Q: What surface of the target does this nanobody cover?

A: It covers a helical face, the adjoining strands and nearby loops of an Immunity protein 40 domain-containing protein from Bacillota. All the complexes discussed here are computed models, and the outcomes are predictions drawn from them, not measurements.

Q: The target sequence, possibly one domain of the protein, is: MQDYIVLLGRAGLEYHDKKGIKYFVDSELCMGDEYDEYDYAIYVDSIKRMDSDRNLNNNEKIKIAEKVLFLCKKDGMKPQLFYDK

The starting nanobody is: QVQLVESGGALVQPGGSLRLSCAASGFIFNINIYRWYRQAPGKEREWVAGILIKVNITSYEDSVEGRFTISRDDARNTVYLQMNSLKPEDTAVYYCAAEDKIGRRRFRYYWGQGTQVTVSS

Modelled complex:
Amino acid sequence: MQDYIVLLGRAGLEYHDKKGIKYFVDSELCMGDEYDEYDYAIYVDSIKRMDSDRNLNNNEKIKIAEKVLFLCKKDGMKPQLFYDK
Amino acid sequence: QVQLVESGGALVQPGGSLRLSCAASGFIFNINIYRWYRQAPGKEREWVAGILIKVNITSYEDSVEGRFTISRDDARNTVYLQMNSLKPEDTAVYYCAAEDKIGRRRFRYYWGQGTQVTVSS
């Protein structure tokens, strides 16, 4: 079973893990400033399970963020993680 | 410009251990995170581990969690990947990557050239 992302347009994205758990990830397309080396912002602190009210700890959020970063790169995006809101 | 050099790759037997190093040199502004990636023959490069420098928070891909440990030596601008309980599936070229934060929303990304790890009987 493979994990994947679903882009929600301006609403962010969903990350679907290998166990079928869905996570919401606040994220957005960044229109190009030619000095920026990324075109998609991913907000790590925003990450939450869609089927639970339980808050994720920092290690869980970072693990998911890294998987999202990788999957976004595979889709041809230039993602950047943001840790502080 | 930052230059990353990986070292420590070797041939080891299954169950063995190995420590990789990633030395950063050059004009470093503010490295935000180091990451390790690996690429096995015929496979896509995959994320293995990362460390957020300022808060010293580590994270791992599921298949290596509990076996691999990322750590750092600030005095030498070096990051390590300690690999224990090695399996043949860990055979790959291992790459170090760094994200240098050069402004509030500005970053530069650097990659090493890789170091070969082979786990075989």

How do they meet, numbering each chain sequentially rather than by an antibody scheme?

A: The binder's CDR1 and CDR2 loops and its framework lie against the helix carrying target Ile62, Lys63 and Glu66. CDR3 reaches target Tyr38, Gln80 and Phe82. Each variant makes swaps in the working design, the best binder so far, and is compared with it.

Q: What does I57W/R106W do?

A: It ranks far worse. Binder Ile57 in CDR2 rests against target Asn58 and Ile62, while Arg106 in CDR3 only grazes target Asp36. Tryptophan may crowd the helix, but the variant has no reliable model to show which swap matters.

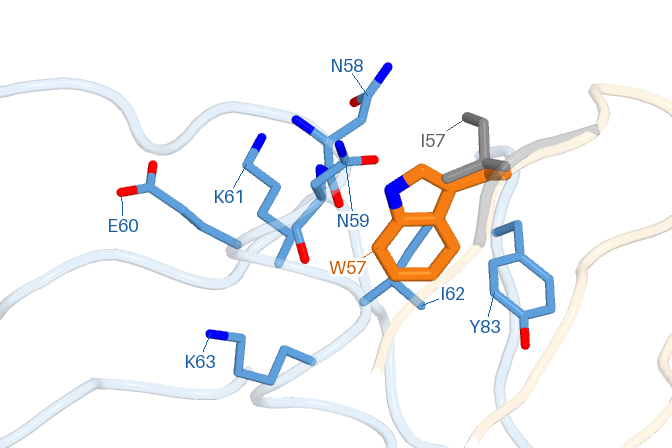
I57W is overlaid on the earlier pose near target Asn58 and Ile62, with the old side chain gray, the new one orange and target residues blue. The close-ups each come from a single predicted structure, whose polar contacts are dashed; the text follows the consensus of the predictions, so the two can differ.

Q: And Y109R, in CDR3?

A: It is predicted to weaken binding greatly. Binder Tyr109 lies against target Glu37 and Gln80 and hydrogen-bonds to the latter. The variant cannot be placed with confidence, suggesting that a positive charge near the glutamate is no substitute for tyrosine's ring and hydroxyl.

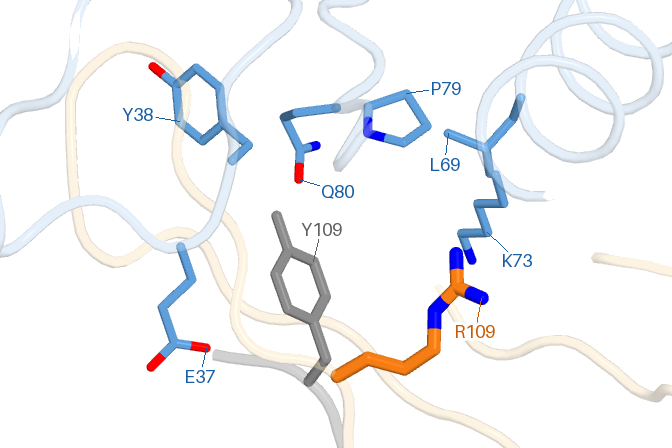
Y109R is overlaid on the earlier pose beside target Glu37 and Gln80.

Q: How does N32V/R35N/R105Y fare?

A: Far worse, with no dependable pose. In CDR1, Asn32 only brushes target Tyr83, but Arg35 forms a salt bridge with target Glu66 that neutral asparagine cannot make. In CDR3, Arg105 hydrogen-bonds to target Tyr38 and leans on Phe82. Losing either arginine could be costly.

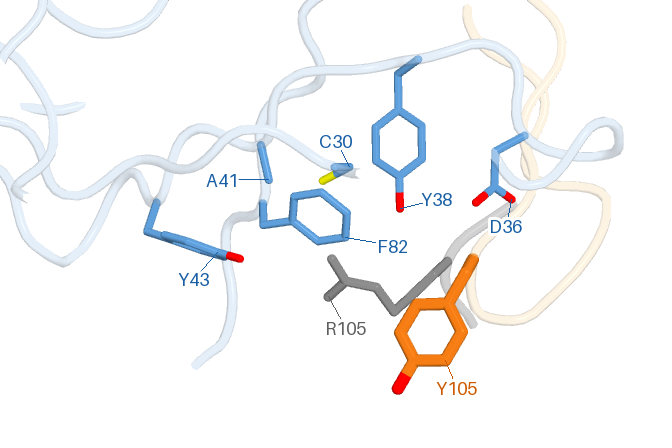
R105Y is overlaid on the earlier pose near target Tyr38 and Phe82.

Q: What about R105W/Y109T?

A: This pair ranks worse, and its placement is uncertain. Tryptophan lacks the flexible, charged side chain that meets target Tyr38, and threonine is probably too short to span target Glu37 and Gln80.

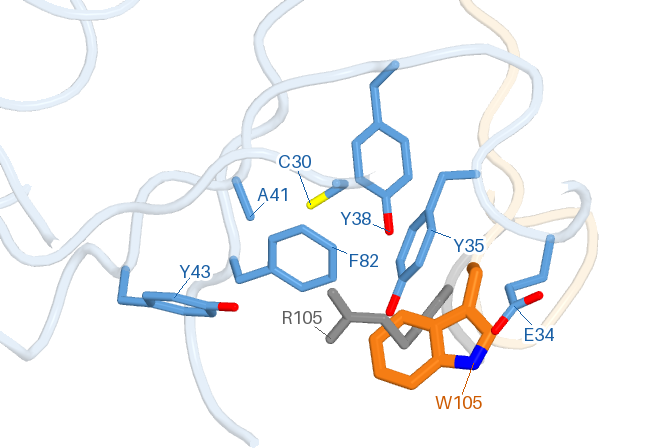
R105W is shown with target Tyr35, Tyr38 and Phe82.

Q: What happens with R35H/E99S?

A: It is predicted to be very damaging. Histidine is short and mostly neutral, a poor salt-bridge partner for target Glu66. Glu99 in CDR3 hydrogen-bonds to target Gln80, which serine may not reach. Without a trustworthy pose, both explanations are inferences.

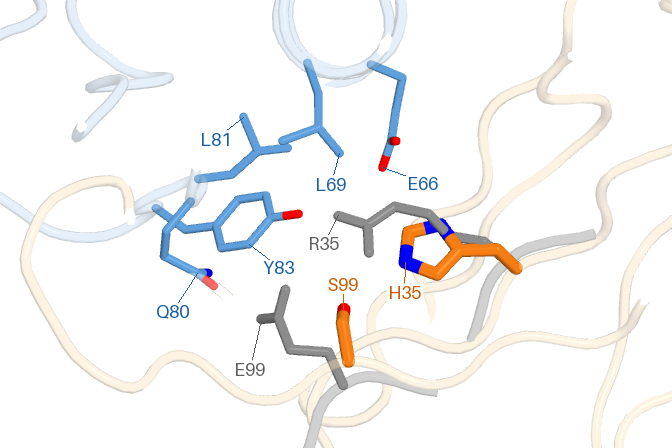
R35H/E99S is overlaid on the earlier pose near target Glu66 and Gln80.

Q: And L52F/K54D/I57A, all in CDR2?

A: It ranks better and becomes the working design. Binder Phe52 keeps leucine's contacts with target Ile62 and Tyr83 and also reaches Glu66. Binder Ala57 largely withdraws from target Asn58 and Ile62, position 54 has no steady contact before or after, and binder Val55 now settles against target Tyr83. The larger ring may fill the space better, though no swap can be credited alone.

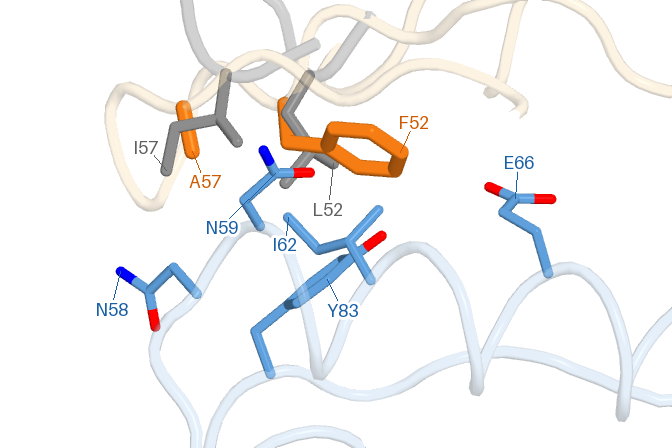
L52F/I57A is shown with target Asn58, Ile62, Glu66 and Tyr83.

Q: What does I33V do in CDR1?

A: It is predicted to be advantageous and is carried forward. Binder Ile33 presses against target Tyr83, whereas valine, one carbon smaller, hardly reaches it. That reduced contact does not explain the gain.

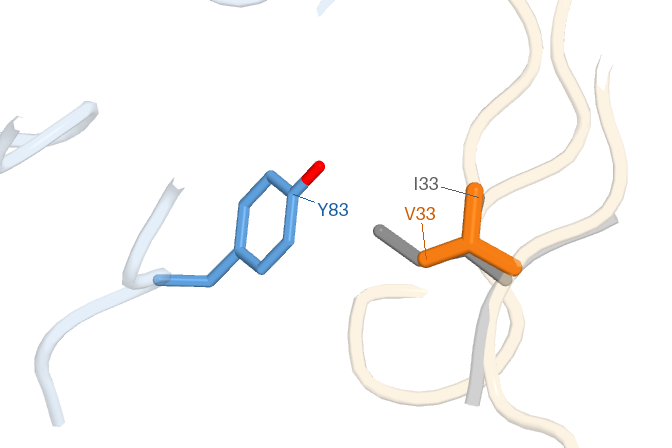
I33V is shown beside target Tyr83.

Q: How about R106G?

A: It ranks worse. Binder Arg106 only skims target Asp36, and glycine makes no lasting contact. Glycine may loosen CDR3, or the arginine may offer longer-range attraction to this acidic target loop.

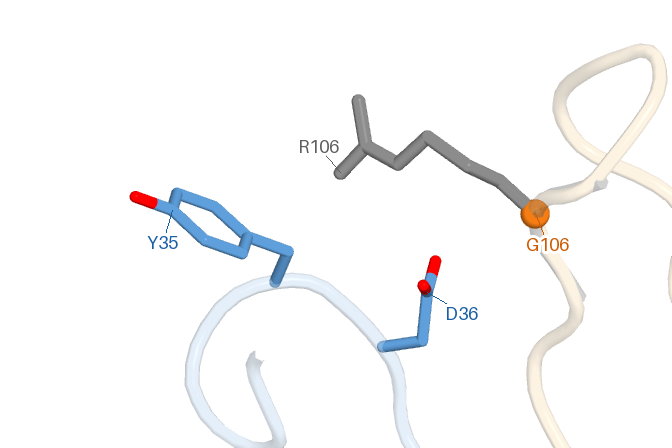
R106G is shown near target Tyr35 and Asp36.

Q: What comes of R35M/E99N?

A: Predicted binding is much weaker, and no reliable pose emerges. Methionine keeps much of arginine's length but has no charge to pair with target Glu66, while asparagine may fall short of target Gln80. The two effects cannot be separated.

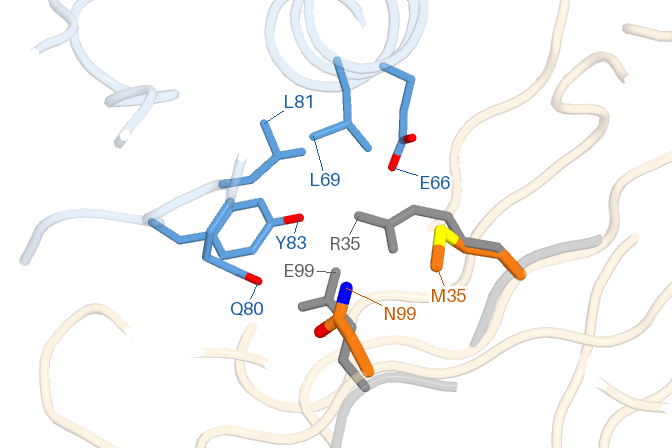
R35M/E99N is overlaid on the earlier pose near target Glu66 and Gln80.

Q: And F52Q/Y109F?

A: It ranks far worse, leaving the pose uncertain. Glutamine removes the ring that lies against target Ile62, Glu66 and Tyr83. Phenylalanine keeps a ring at binder position 109 but drops the hydroxyl, a likely partner for target Gln80. Either loss could be responsible.

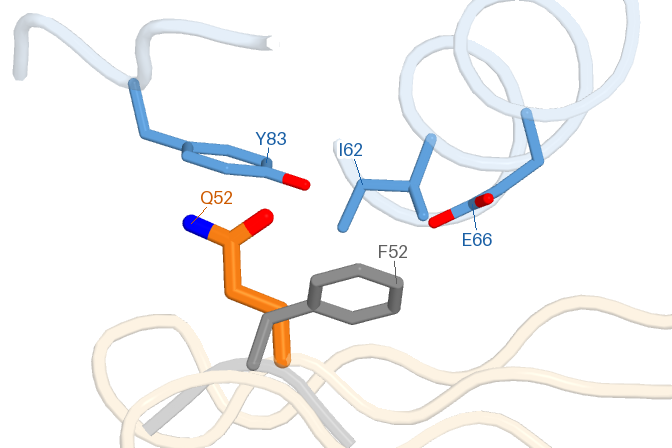
F52Q is shown with target Ile62, Glu66 and Tyr83.

Q: What about F52H/V55I?

A: The pair is predicted to strengthen binding and joins the working design. Binder His52 stays against target Ile62 and hydrogen-bonds to Glu66, giving up its contact with Tyr83. Binder Ile55 keeps valine's contact with target Tyr83 and adds Ile62. Binder Ala57 also closes onto that isoleucine, although binder Ser59 loses a hydrogen bond to the backbone of target Asn59. A polar ring and a larger aliphatic neighbor plausibly suit a hydrophobic patch with an acidic edge.

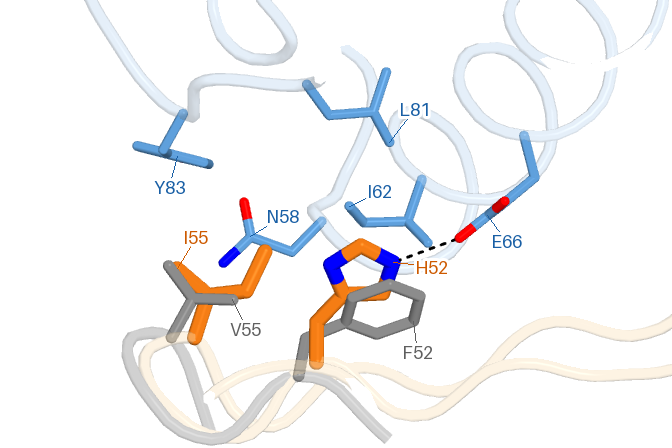
F52H/V55I is shown with target Ile62, Glu66 and Tyr83.

Q: How does A57N compare?

A: It ranks far worse. Asparagine still meets target Ile62, but the surroundings shift. Binder Thr58 loses its backbone hydrogen bond to target Asn59, binder Ser59 leaves target Lys63, and binder Arg35 approaches the like-charged target Lys73. Target Lys67 trades binder Asp62 for Glu61, and binder His52 gains a hydrogen bond to target Tyr83. The larger, polar side chain seems to seat the binder less favorably on the helix.

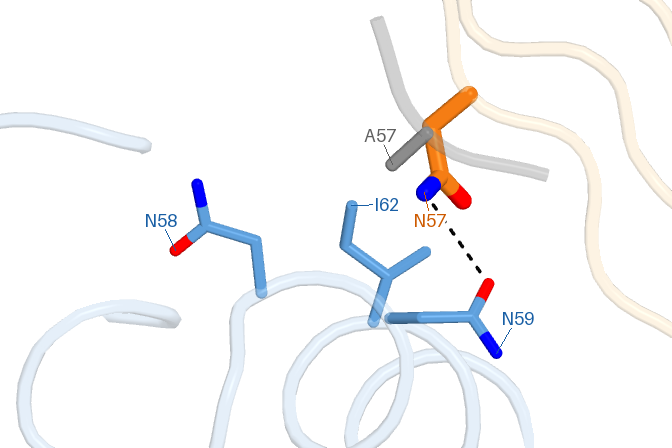
A57N is shown with target Asn58, Asn59 and Ile62.

Q: What does R105S/Y109E do?

A: It is predicted to be highly damaging. Binder Ser105 scarcely reaches target Tyr38 and Phe82, and the backbone hydrogen bond to Tyr38 disappears. Binder Glu109 leaves target Glu37 and Gln80 for a salt bridge with Lys73. Neither that bridge nor gains elsewhere appear to repay the lost CDR3 contacts.

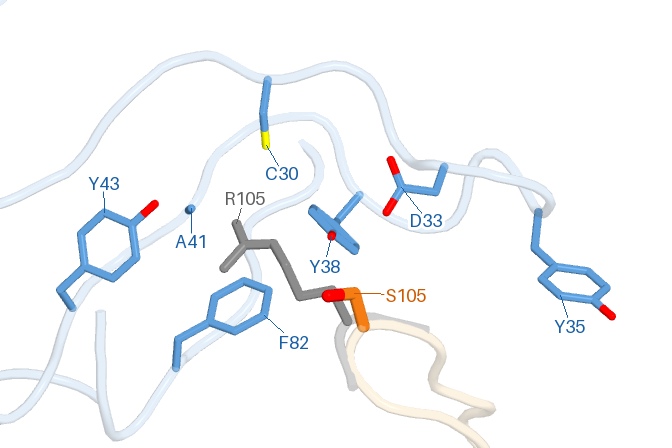
R105S is shown near target Tyr38 and Phe82.

Q: And R105M/F107R?

A: This variant ranks far worse. Binder Met105 touches target Tyr35 and Phe82, and its backbone hydrogen bond moves from Tyr38 to Gln80. Binder Phe107 covers target Tyr38, Gln80 and Phe82, but arginine retains only Gln80. Binder Glu99 also loses its hydrogen bond and Tyr109 its packing, suggesting a disturbance across CDR3.

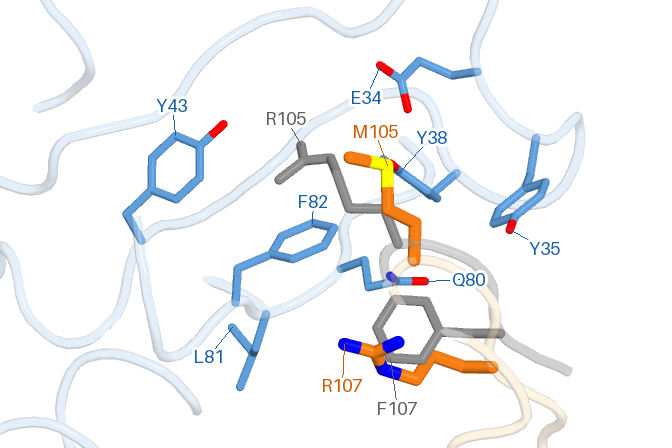
R105M/F107R is shown with target Tyr35, Tyr38, Gln80 and Phe82.

Q: What happens with E99S/R106N/F107I?

A: Binding is predicted to weaken sharply, with no convincing pose. Serine probably forfeits the hydrogen bond to target Gln80, and isoleucine offers no flat ring to target Tyr38 and Phe82. Binder Arg106, by now just brushing target Glu34, changes too, so the cause is unresolved.

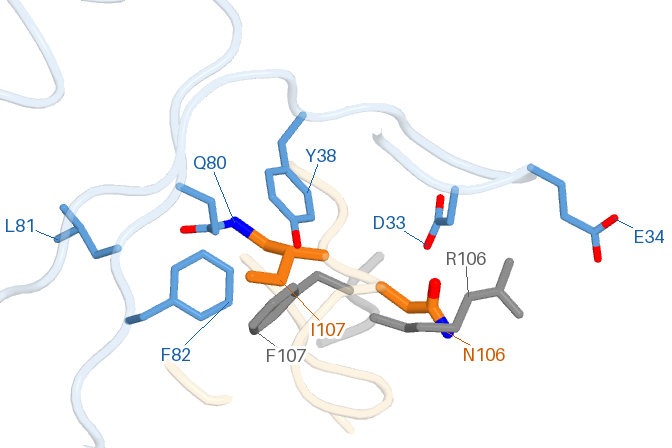
R106N/F107I is shown with target Glu34, Tyr38, Gln80 and Phe82.

Q: How about R35N/R106N?

A: It ranks far worse and cannot be positioned reliably. Two positive charges go, one paired with target Glu66 and one near target Glu34. The salt bridge seems the greater loss, but no variant changes binder Arg35 alone.

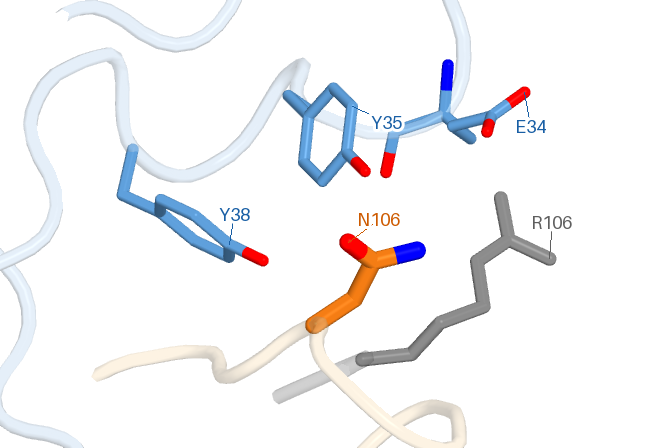
R106N is overlaid on the earlier pose near target Glu34, Tyr35 and Tyr38.

Q: What does E99K do?

A: The charge reversal is predicted to be severely damaging. Binder Glu99 can accept a hydrogen bond from target Gln80, whereas lysine's side chain can only donate. That mismatch may matter, though the pose is too uncertain to confirm it.

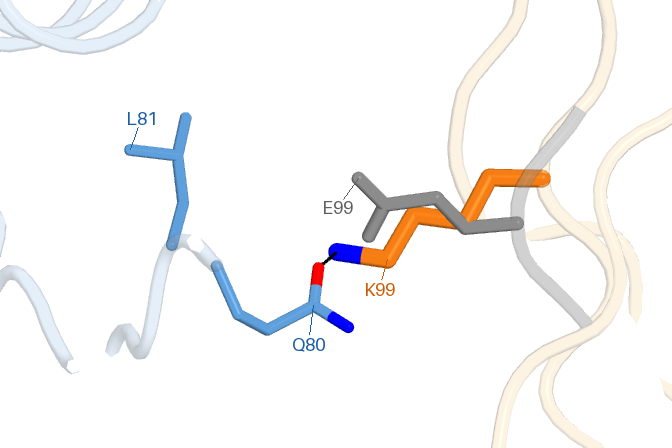
E99K is shown beside target Gln80 and Leu81.

Q: And F107W/Y109D?

A: It ranks far worse. Binder Trp107 preserves the contacts with target Tyr38, Gln80 and Phe82, but binder Asp109 abandons target Glu37 and Gln80 to pair with Lys73. Among other shifts, binder Ala57 leaves target Ile62. Losing the tyrosine is the likelier cause, although that does not show tryptophan would be tolerated alone.

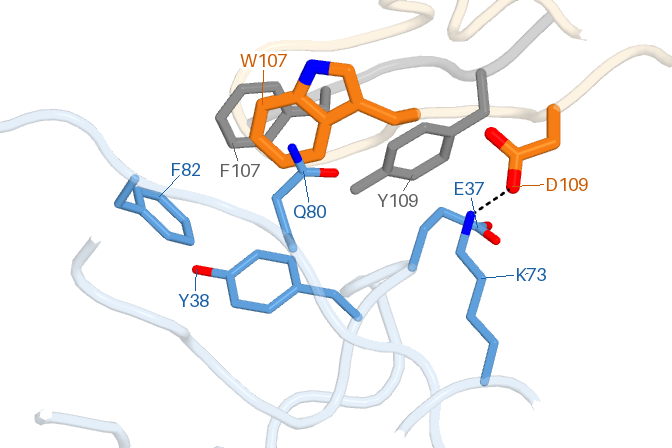
F107W/Y109D is shown with target Glu37, Tyr38, Lys73, Gln80 and Phe82.

Q: Which design ranks best overall?

A: The one carrying I33V/L52H/K54D/V55I/I57A. It ranks far better than the start, and its interface is predicted with confidence. Its sequence is: QVQLVESGGALVQPGGSLRLSCAASGFIFNINVYRWYRQAPGKEREWVAGIHIDINATSYEDSVEGRFTISRDDARNTVYLQMNSLKPEDTAVYYCAAEDKIGRRRFRYYWGQGTQVTVSS

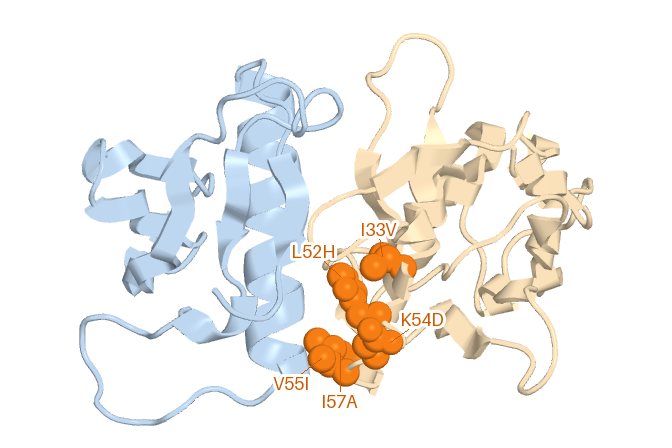
The final complex shows the target in pale blue, the binder in pale orange and the side chains that differ from the start as orange spheres.

Q: What does this target want from a binder?

A: Along the helix, the predictions favor complementary charges: binder Arg35 against target Glu66, and framework Asp62 and Glu65 against target Lys63, with the aspartate also reaching target Lys67. Framework Tyr37 hydrogen-bonds to target Lys73 and framework Trp47 rests on target Glu66, though no variant tests the framework.

Around target Ile62 and Tyr83, they favor a CDR2 combining a hydrogen-bonding ring at 52, a branched hydrophobic side chain at 55 and a small alanine at 57, together with valine at 33 in CDR1. In CDR3, they favor Glu99 and Tyr109 as hydrogen-bond partners for target Gln80, and binder Arg105 and aromatic Phe107 across target Tyr38 and Phe82.

Single swaps argue against asparagine at binder position 57, lysine at 99, glycine at 106 and arginine at 109. The case for keeping binder Arg35, Arg105 and Phe107 rests on combined swaps. Every variant that replaces binder Tyr109 ranks worse, even when it gains a salt bridge in exchange.